# Side-chain edits to a nanobody against a ferritin/DPS domain protein

The target was a ferritin/DPS domain-containing protein from Bacteroidota. Its modelled binding site was a largely helical surface with an adjoining loop, where acidic side chains lay among hydrophobic ones.

Target sequence: MKNVKSNEAVADLNAKEREIEQLQVLLANYQLYYQNLRNFHWNVGGSNFFQLHDKFEELYNDASDKVDEIAERILTLDGHPLGNFSDYVAISSIQEANSNCSGTEMVNQVIQSHNILIEKVKEVIVEANENGDEGTLDILPAYVSYFEKLNWMFKAYLR

Starting nanobody sequence: QVQLVESGGGMVQPGGSLRLSCAASGFMFALYDMSWVRRAPGKGPEWVSTINHNGSSTSYADSVKGRFTISRDNAKNTLYLQMNSLKPEDTALYYCARLGLLRTSRGLTHWGQGTQVTVSS

Co-folded model of the target and the binder:
């Protein structure tokens, strides 16, 4: 028979769990971003095919590395990273992309995804600061500057 | 600002049914395993049932197996307990409770104020 702990015994775990919760949200968004970039890489066409095909691949390789980094940070903090596609779809603000569209529309969707990822990274940073988690603060701010620079470049492409 | 608000309790005759609801807010409900716990007068808390974060796995105390069904609706941030074939022994204050996310320190971390279920003639 499973025993129930009293509600007084566990109040102090809440702050650490908020940070893990936000890392899971970030992980889910990154997984959708990763797969959307692969979808765009496969399906882009038109006059800018070579540059977009190559750029989307560059981005999904970076995303793959960062998915692993986020998942391992969750493990390091004593969490259990979600591993199911159905969980990622249910949690992510980034939605599955429809690639039956122009390269220009794909770029607009990538810019939007970067804005969502910046927001989610900053939400983790808030919780990491609350917990004094210097390890997470050593990793995540660089994600923000990376996406900000990419968005400037993609906006230049769209002019 | 985790909040769990139970409802649906009341007085019922033996053999009757009730459906409890728990409205969750202040956290990402779909990430958390959830439980029902009850406390009979003068007794300590007793675990009733647990459901995992996506609803794919459930477990029950032997005393309620076959009579109670736990479920969740993650789109509505709501946990449910369908209680059938109620007995006087089921009389208790019923709490909705949330399990923690830490792998090495798992336990119930939050619960609400409870909803009273009374089974008597």
């Amino acid at each position: 028979m499973k025993n129930v702990k009293s509600n007084e015994a566990v109040a102090d775990l809440n702050a650490k769990e908020r940070e893990i919760e936000q890392l899971q949200v970030l992980l889910a968004n990154y997984q959708l971003y990763y797969q959307n970039l692969r979808n765009f890489h496969w399906n882009v066409g038109g006059s800018n095919f070579f540059q977009l095909h190559d750029k989307f691949e560059e981005l999904y390789n970076d995303a793959s590395d960062k998915v692993d980094e986020i998942a391992e940070r969750i493990l390091t903090l004593d969490g259990h990273p979600l591993g199911n596609f159905s969980d990622y779809v249910a949690i992510s603000s980034i939605q599955e992309a429809n690639s039956n569209c122009s390269g220009t529309e794909m770029v607009n969707q990538v810019i939007q995804s970067h804005n969502i990822l910046i927001e989610k990274v900053k939400e983790v940073i808030v919780e990491a600061n609350e917990n004094g988690d210097e390890g997470t603060l050593d990793i995540l701010p660089a994600y923000v500057s990376y996406f900000e620079k990419l968005n400037w470049m993609f906006k230049a492409y769209l002019r | 600002q985790v909040q769990l608000v139970e409802s649906g309790g009341g007085m019922v005759q033996p053999g009757g049914s009730l459906r409890l609801s728990c409205a969750a807010s202040g956290f990402m409900f779909a990430l958390y395993d959830m439980s029902w716990v009850r406390r009979a007068p003068g007794k300590g808390p007793e675990w009733v049932s647990t459901i995992n974060h996506n609803g794919s796995s459930t477990s029950y105390a032997d005393s309620v197996k076959g009579r109670f069904t736990i479920s969740r609706d993650n789109a509505k941030n709501t946990l449910y307990l369908q209680m059938n074939s109620l007995k006087p022994e089921d009389t208790a204050l019923y709490y909705c409770a949330r399990l923690g996310l830490l792998r090495t320190s798992r336990g119930l971390t939050h619960w609400g104020q409870g909803t009273q279920v009374t089974v008597s003639s």

Residues are numbered sequentially along each chain, not by an antibody convention. Of the binder's loops, CDR1 faced target E21, Q24 and V25, CDR2 faced L82 and D87, and CDR3 reached from E17 and I20 to the loop at D78–H80. All structures and changes in binding came from computation, not experiment. Each round edited the incumbent, the best design up to that point.

## Round 1: F27H, H53V and L102N

These edits spanned all three CDRs. Binder F27 had grazed target E21, H53 had rested on L82 and hydrogen-bonded to D87, and L102 had lain against K16 and D78. Adding the edits was predicted to make binding far weaker, so the starting design stayed.

The variant could not be placed reliably on the target. Losing the histidine's hydrogen bond or the leucine's nonpolar surface may have contributed, but their effects were not separated.

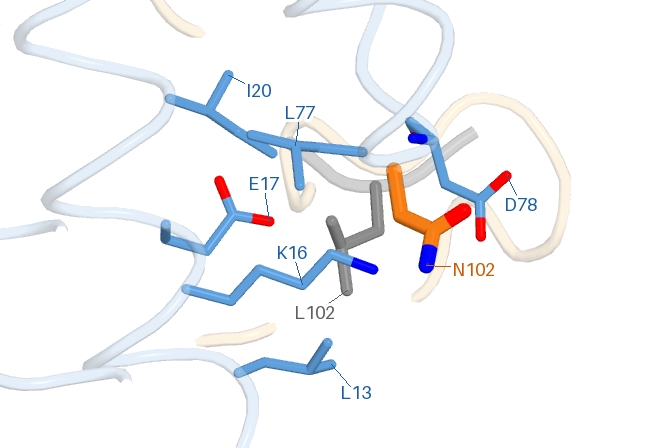
Binder edit L102N near target K16, I20 and D78, with the old side chain in gray, the new one in orange and target residues in blue. In every panel, a dashed line is a polar contact in that particular model; the text goes by what most predictions agree on, which may be fewer bonds.

## Round 2: H53N, L102Y and R103Y

Binder H53 and L102 were replaced alongside R103, which had lain along target D78, G79 and H80 and shared a backbone hydrogen bond with D78. The variant's predicted affinity sank below the incumbent's, and it was set aside.

Binder N53 still bonded to target D87 but left L82. Y102 added contact with I20 and a bond to the E17 backbone, while Y103 kept the loop contacts and bonded to H80. The added contacts did not explain the decline.

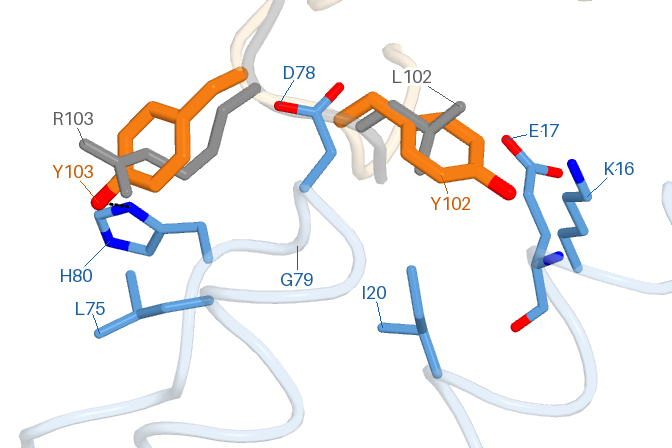
Binder edits L102Y and R103Y beside target E17, I20, D78 and H80.

## Round 3: L108Y

Binder L108, late in CDR3, had touched V4 near the target's N terminus. Following L108Y, the binder was computed to bind more strongly and became the incumbent.

The tyrosine lay against target N3 instead, and the salt bridge from binder R98 to target E17 disappeared. A larger, partly polar ring may have suited the asparagine, although the contacts gave no clear reason for a net gain.

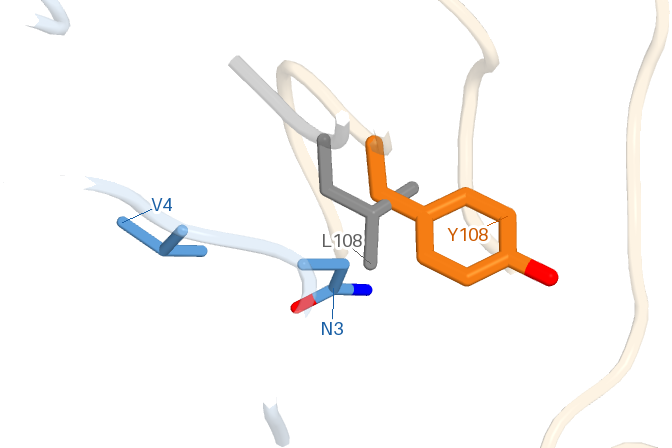
Binder edit L108Y beside target N3 and V4.

## Round 4: G100S, S105I and Y108L

In CDR3, G100 had only brushed target E17, as S105 had D78. Y108, here returned to leucine, had rested on N3. With these edits, the binder was expected to bind more tightly, and all three were carried forward.

Binder S100 hydrogen-bonded to target E17, I105 skimmed L13 and D78, and L108 met M1. The R98 salt bridge returned and L102 gained target L13 and I20, though M28, L31 and L101 lost some contact. A small hydroxyl donor beside the E17 carboxylate plausibly helped, but G100S was never tested alone.

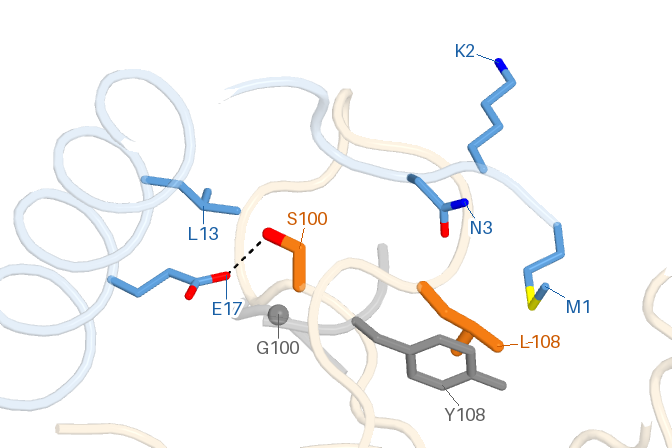
Binder edits Y108L and G100S with target M1, N3, L13 and E17.

## Round 5: R98G, L108H and T109I

Near the ends of CDR3, R98 had paired with target E17, L108 had touched M1, and T109 had touched L13. Compared with the incumbent, the edits produced far looser predicted binding and were dropped.

No dependable pose emerged. Removing a positive charge near E17 may have hurt, but round 3 had improved without that salt bridge, so glycine might also have unsettled the loop's base. The other edits could not be excluded.

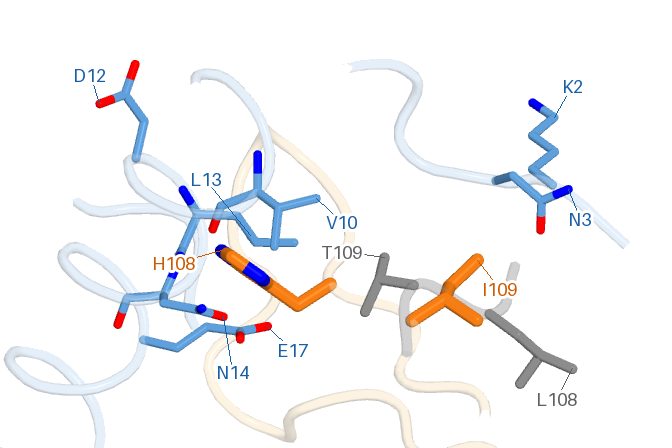
Binder edits L108H and T109I, laid onto the earlier design's pose, near target N3, L13 and N14.

## Round 6: L31R, L101Q and R106Y

L31 in CDR1 had contacted target E21 and I91. In CDR3, L101 had leaned on E17 and I20 and bonded to E17 through its backbone, while R106 had no lasting partner. The predicted consequence was greatly weakened binding, and the incumbent stood.

The complex could not be modelled with confidence. Both leucines had adjoined target isoleucines, where polar replacements would probably fit poorly.

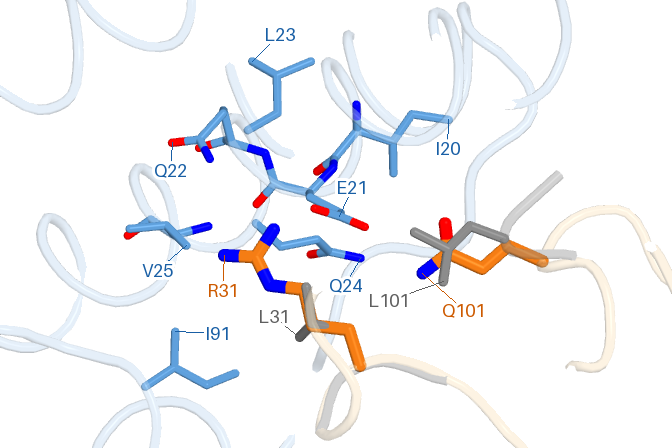
Binder edits L101Q and L31R, laid onto the earlier design's pose, near target I20, E21 and I91.

## Round 7: S100Y, R106D and T109E

Within CDR3, S100 had bonded to target E17, R106 had made no steady contact, and T109 had rested on L13. Adding these edits was expected to make binding much weaker, and none was kept.

Binder Y100 lay against L13 and E17 without the serine's hydrogen bond, D106 found no partner, and E109 came close to target E17. Repulsion between the carboxylates, together with the lost bond, was a likely cause.

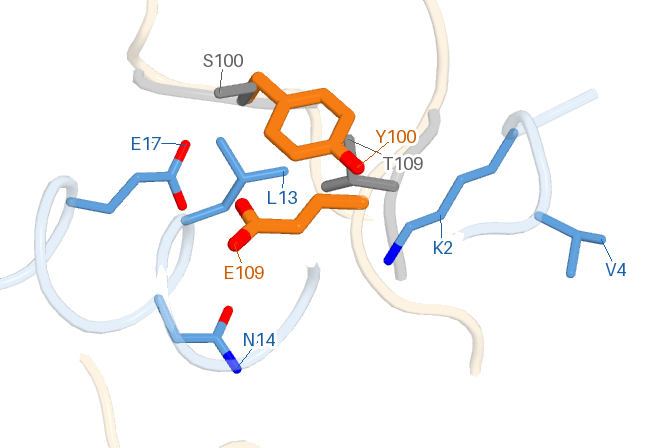
Binder edits S100Y and T109E beside target L13, N14 and E17.

## Round 8: S100N, L102M and R103N

Binder S100 had engaged target E17, L102 had nestled among L13, K16, I20 and D78, and R103 had followed the D78–H80 loop. The variant's computed affinity fell far below that of the incumbent, which was retained.

N100 scarcely reached E17, and M102 lost L13. N103 kept the backbone bond to D78 and added a bond to the G79 backbone. A poorer fit against the target helix may have outweighed that addition.

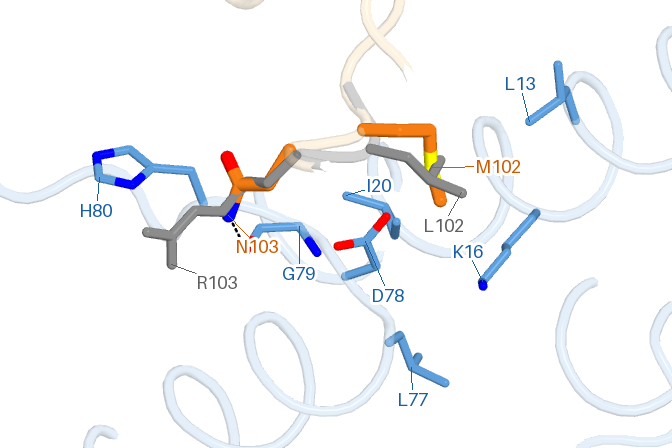
Binder edits L102M and R103N with target L13, I20, D78 and G79.

## Round 9: M28V, N54G and H110Q

M28 in CDR1 had spanned target E21 and V25, while N54 in CDR2 and H110 in CDR3 had hydrogen-bonded to D87 and N14, respectively. Following the edits, the binder was predicted to bind more weakly, so the incumbent remained.

The shorter V28 gained a backbone bond to E21 but no longer reached V25. Neither G54 nor Q110 held a steady contact. These combined losses probably accounted for the decline.

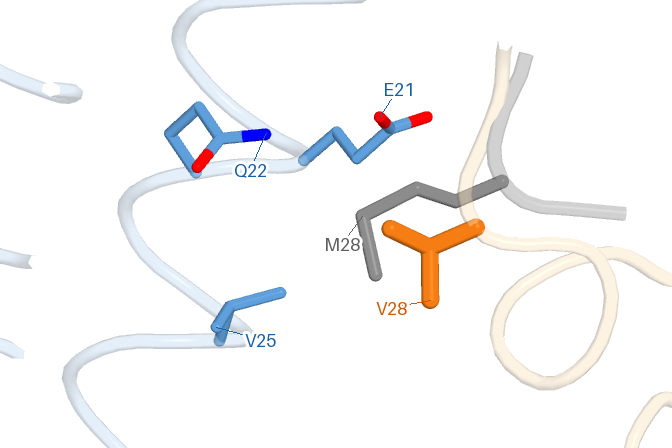
Binder edit M28V beside target E21, Q22 and V25.

## Round 10: R103K, R106Q and L108H

In CDR3, R103 had lined the target's D78–H80 loop, R106 had lacked a partner, and L108 had touched M1. With these edits, the binder was expected to bind about as tightly, and the incumbent was unchanged.

K103 reproduced the arginine's contacts, as might be expected of another long, positive side chain. Q106 and H108 made no lasting contact, suggesting that touching target M1 mattered little.

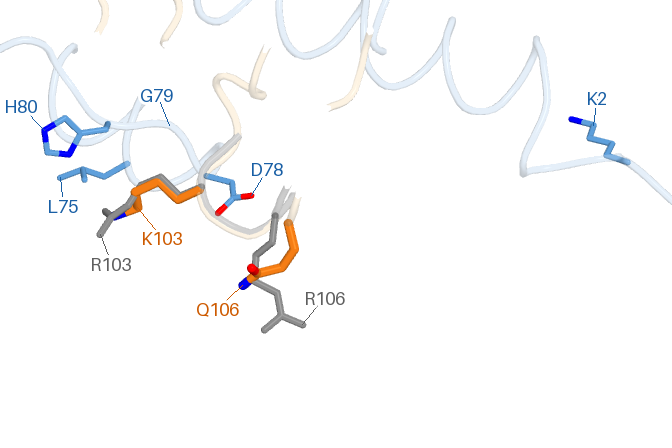
Binder edits R103K and R106Q with target K2, D78, G79 and H80.

## Round 11: T104S

T104 in CDR3 had pressed against target D78 and hydrogen-bonded to it through both backbone and side chain. Compared with the incumbent, T104S produced roughly equivalent predicted binding and was not adopted in this round.

Serine kept the hydrogen bonds and gave up the packing, so the threonine's methyl group appeared dispensable.

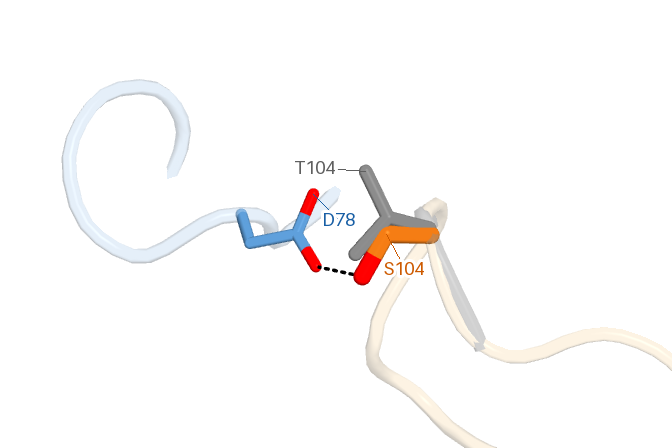
Binder edit T104S beside target D78.

## Round 12: Y32K, H53Y and R103N

Y32 in CDR1 had lain against target E21 and hydrogen-bonded to it. Binder H53 had touched L82 and bonded to D87, and R103 had lined D78–H80. The computed consequence was sharply weakened binding, and the edits were discarded.

No reliable placement was found. Lysine could in principle complement E21 but lacks the tyrosine's flat ring, and Y53 may have been too bulky. R103N, also present in round 8, was another possible cause.

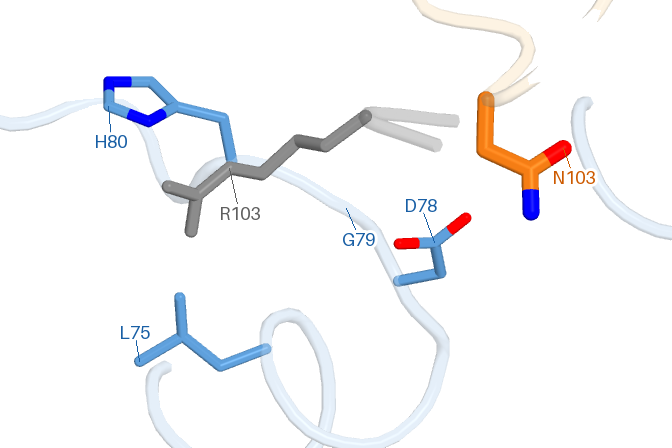
Binder edit R103N, laid onto the earlier design's pose, near target D78, G79 and H80.

## Round 13: Y32F, R103K and R106Y

Binder Y32 had bonded to target E21, R103 had contacted D78–H80, and R106 had no regular partner. Adding these edits was predicted to make binding far weaker, leaving the incumbent in place.

The pose was again uncertain. Because R103K had been tolerated in round 10, removal of the Y32 hydroxyl was a plausible cause. However, R106Y had also featured in round 6 and could have contributed to both declines.

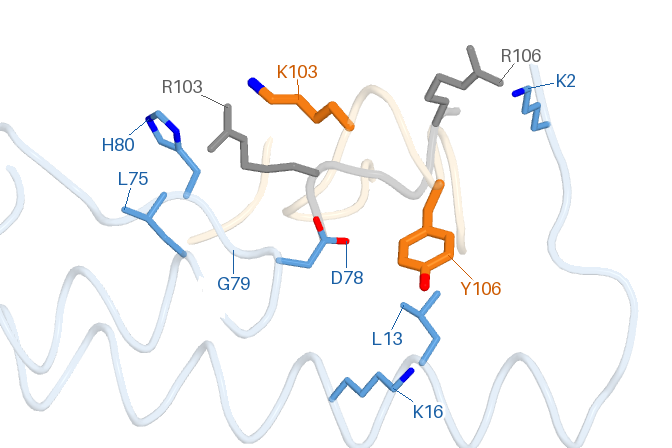
Binder edits R103K and R106Y, laid onto the earlier design's pose, near target L13, K16, D78 and H80.

## Round 14: A30I, L99G and T104S

Neither A30 in CDR1 nor L99 in CDR3 had steadily touched the target, whereas T104 had bonded to D78. The variant's predicted affinity rose above the incumbent's, and it took over.

Binder I30 reached target I91 as L31 let go of it, and M28 regained its backbone bond to E21. G99 grazed E17, and S104 kept the D78 bonds. Since T104S alone had been neutral, the gain probably came from hydrophobic contact at position 30, backbone freedom at 99, or both.

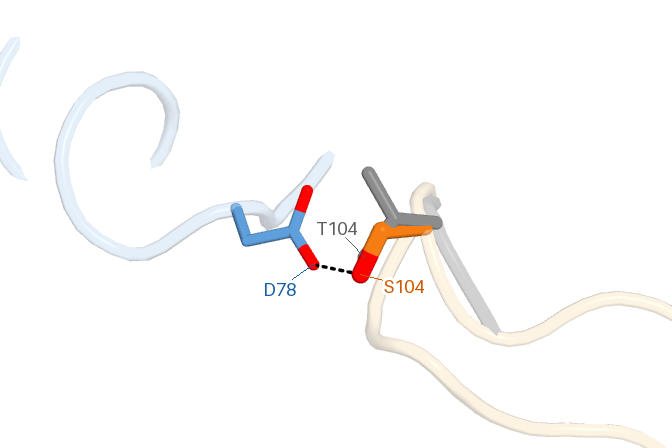
Binder edit T104S with target D78.

## Round 15: H110A

H110, at the end of CDR3, had hydrogen-bonded to target N14. Following H110A, the binder was modelled as binding more weakly, and the histidine was retained.

Alanine made no steady contact. Binder L102 also lost target I20, although L101 gained E21 and I105 gained L13. The missing N14 bond was the simplest explanation, consistent with glutamine's failure to keep it in round 9.

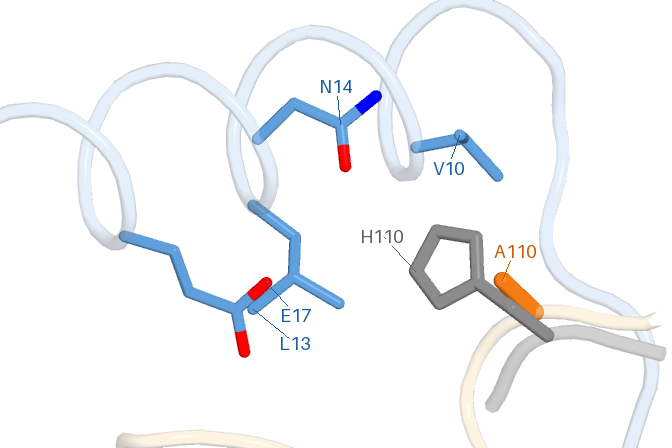
Binder edit H110A near target V10, L13, N14 and E17.

## The resulting design

The best design came from round 14. It differed from the start by A30I, L99G, G100S, T104S and S105I, and was predicted to bind far better, with a confidently modelled interface.

Final nanobody sequence: QVQLVESGGGMVQPGGSLRLSCAASGFMFILYDMSWVRRAPGKGPEWVSTINHNGSSTSYADSVKGRFTISRDNAKNTLYLQMNSLKPEDTALYYCARGSLLRSIRGLTHWGQGTQVTVSS

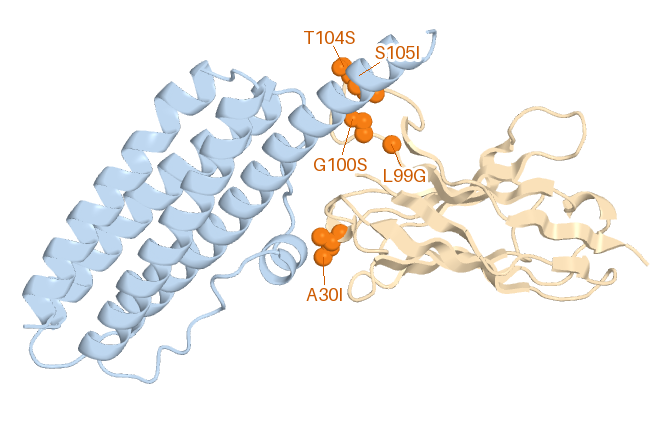
The whole final complex, with the target in pale blue, the binder in pale orange and side chains that differ from the start as orange spheres.

## What the target wants from a binder

The predictions favored hydrogen-bond donors fitted to the target's acidic residues. Target E17 was met by binder R98, a small hydroxyl at 100 and the L101 backbone. Target D78 took the backbone of 103 and 104 and a serine or threonine hydroxyl at 104, with arginine or lysine at 103 lying along the loop. Binder Y32 served target E21, H53 and N54 served D87, and H110 bonded to the neutral N14.

Hydrophobic side chains were favored between these polar contacts: binder M28 on target V25, I30 on I91, L101 on I20, and L102 against L13 and I20.

Most edits came in groups, so individual preferences remain inferences, with the most direct support for keeping H110 and allowing either serine or threonine at 104. The predictions argued against an acidic residue at binder 109, larger residues at 100, polar replacements for the leucines at 31, 101 and 102, and removal of the donors at 32, 53, 98 and 110.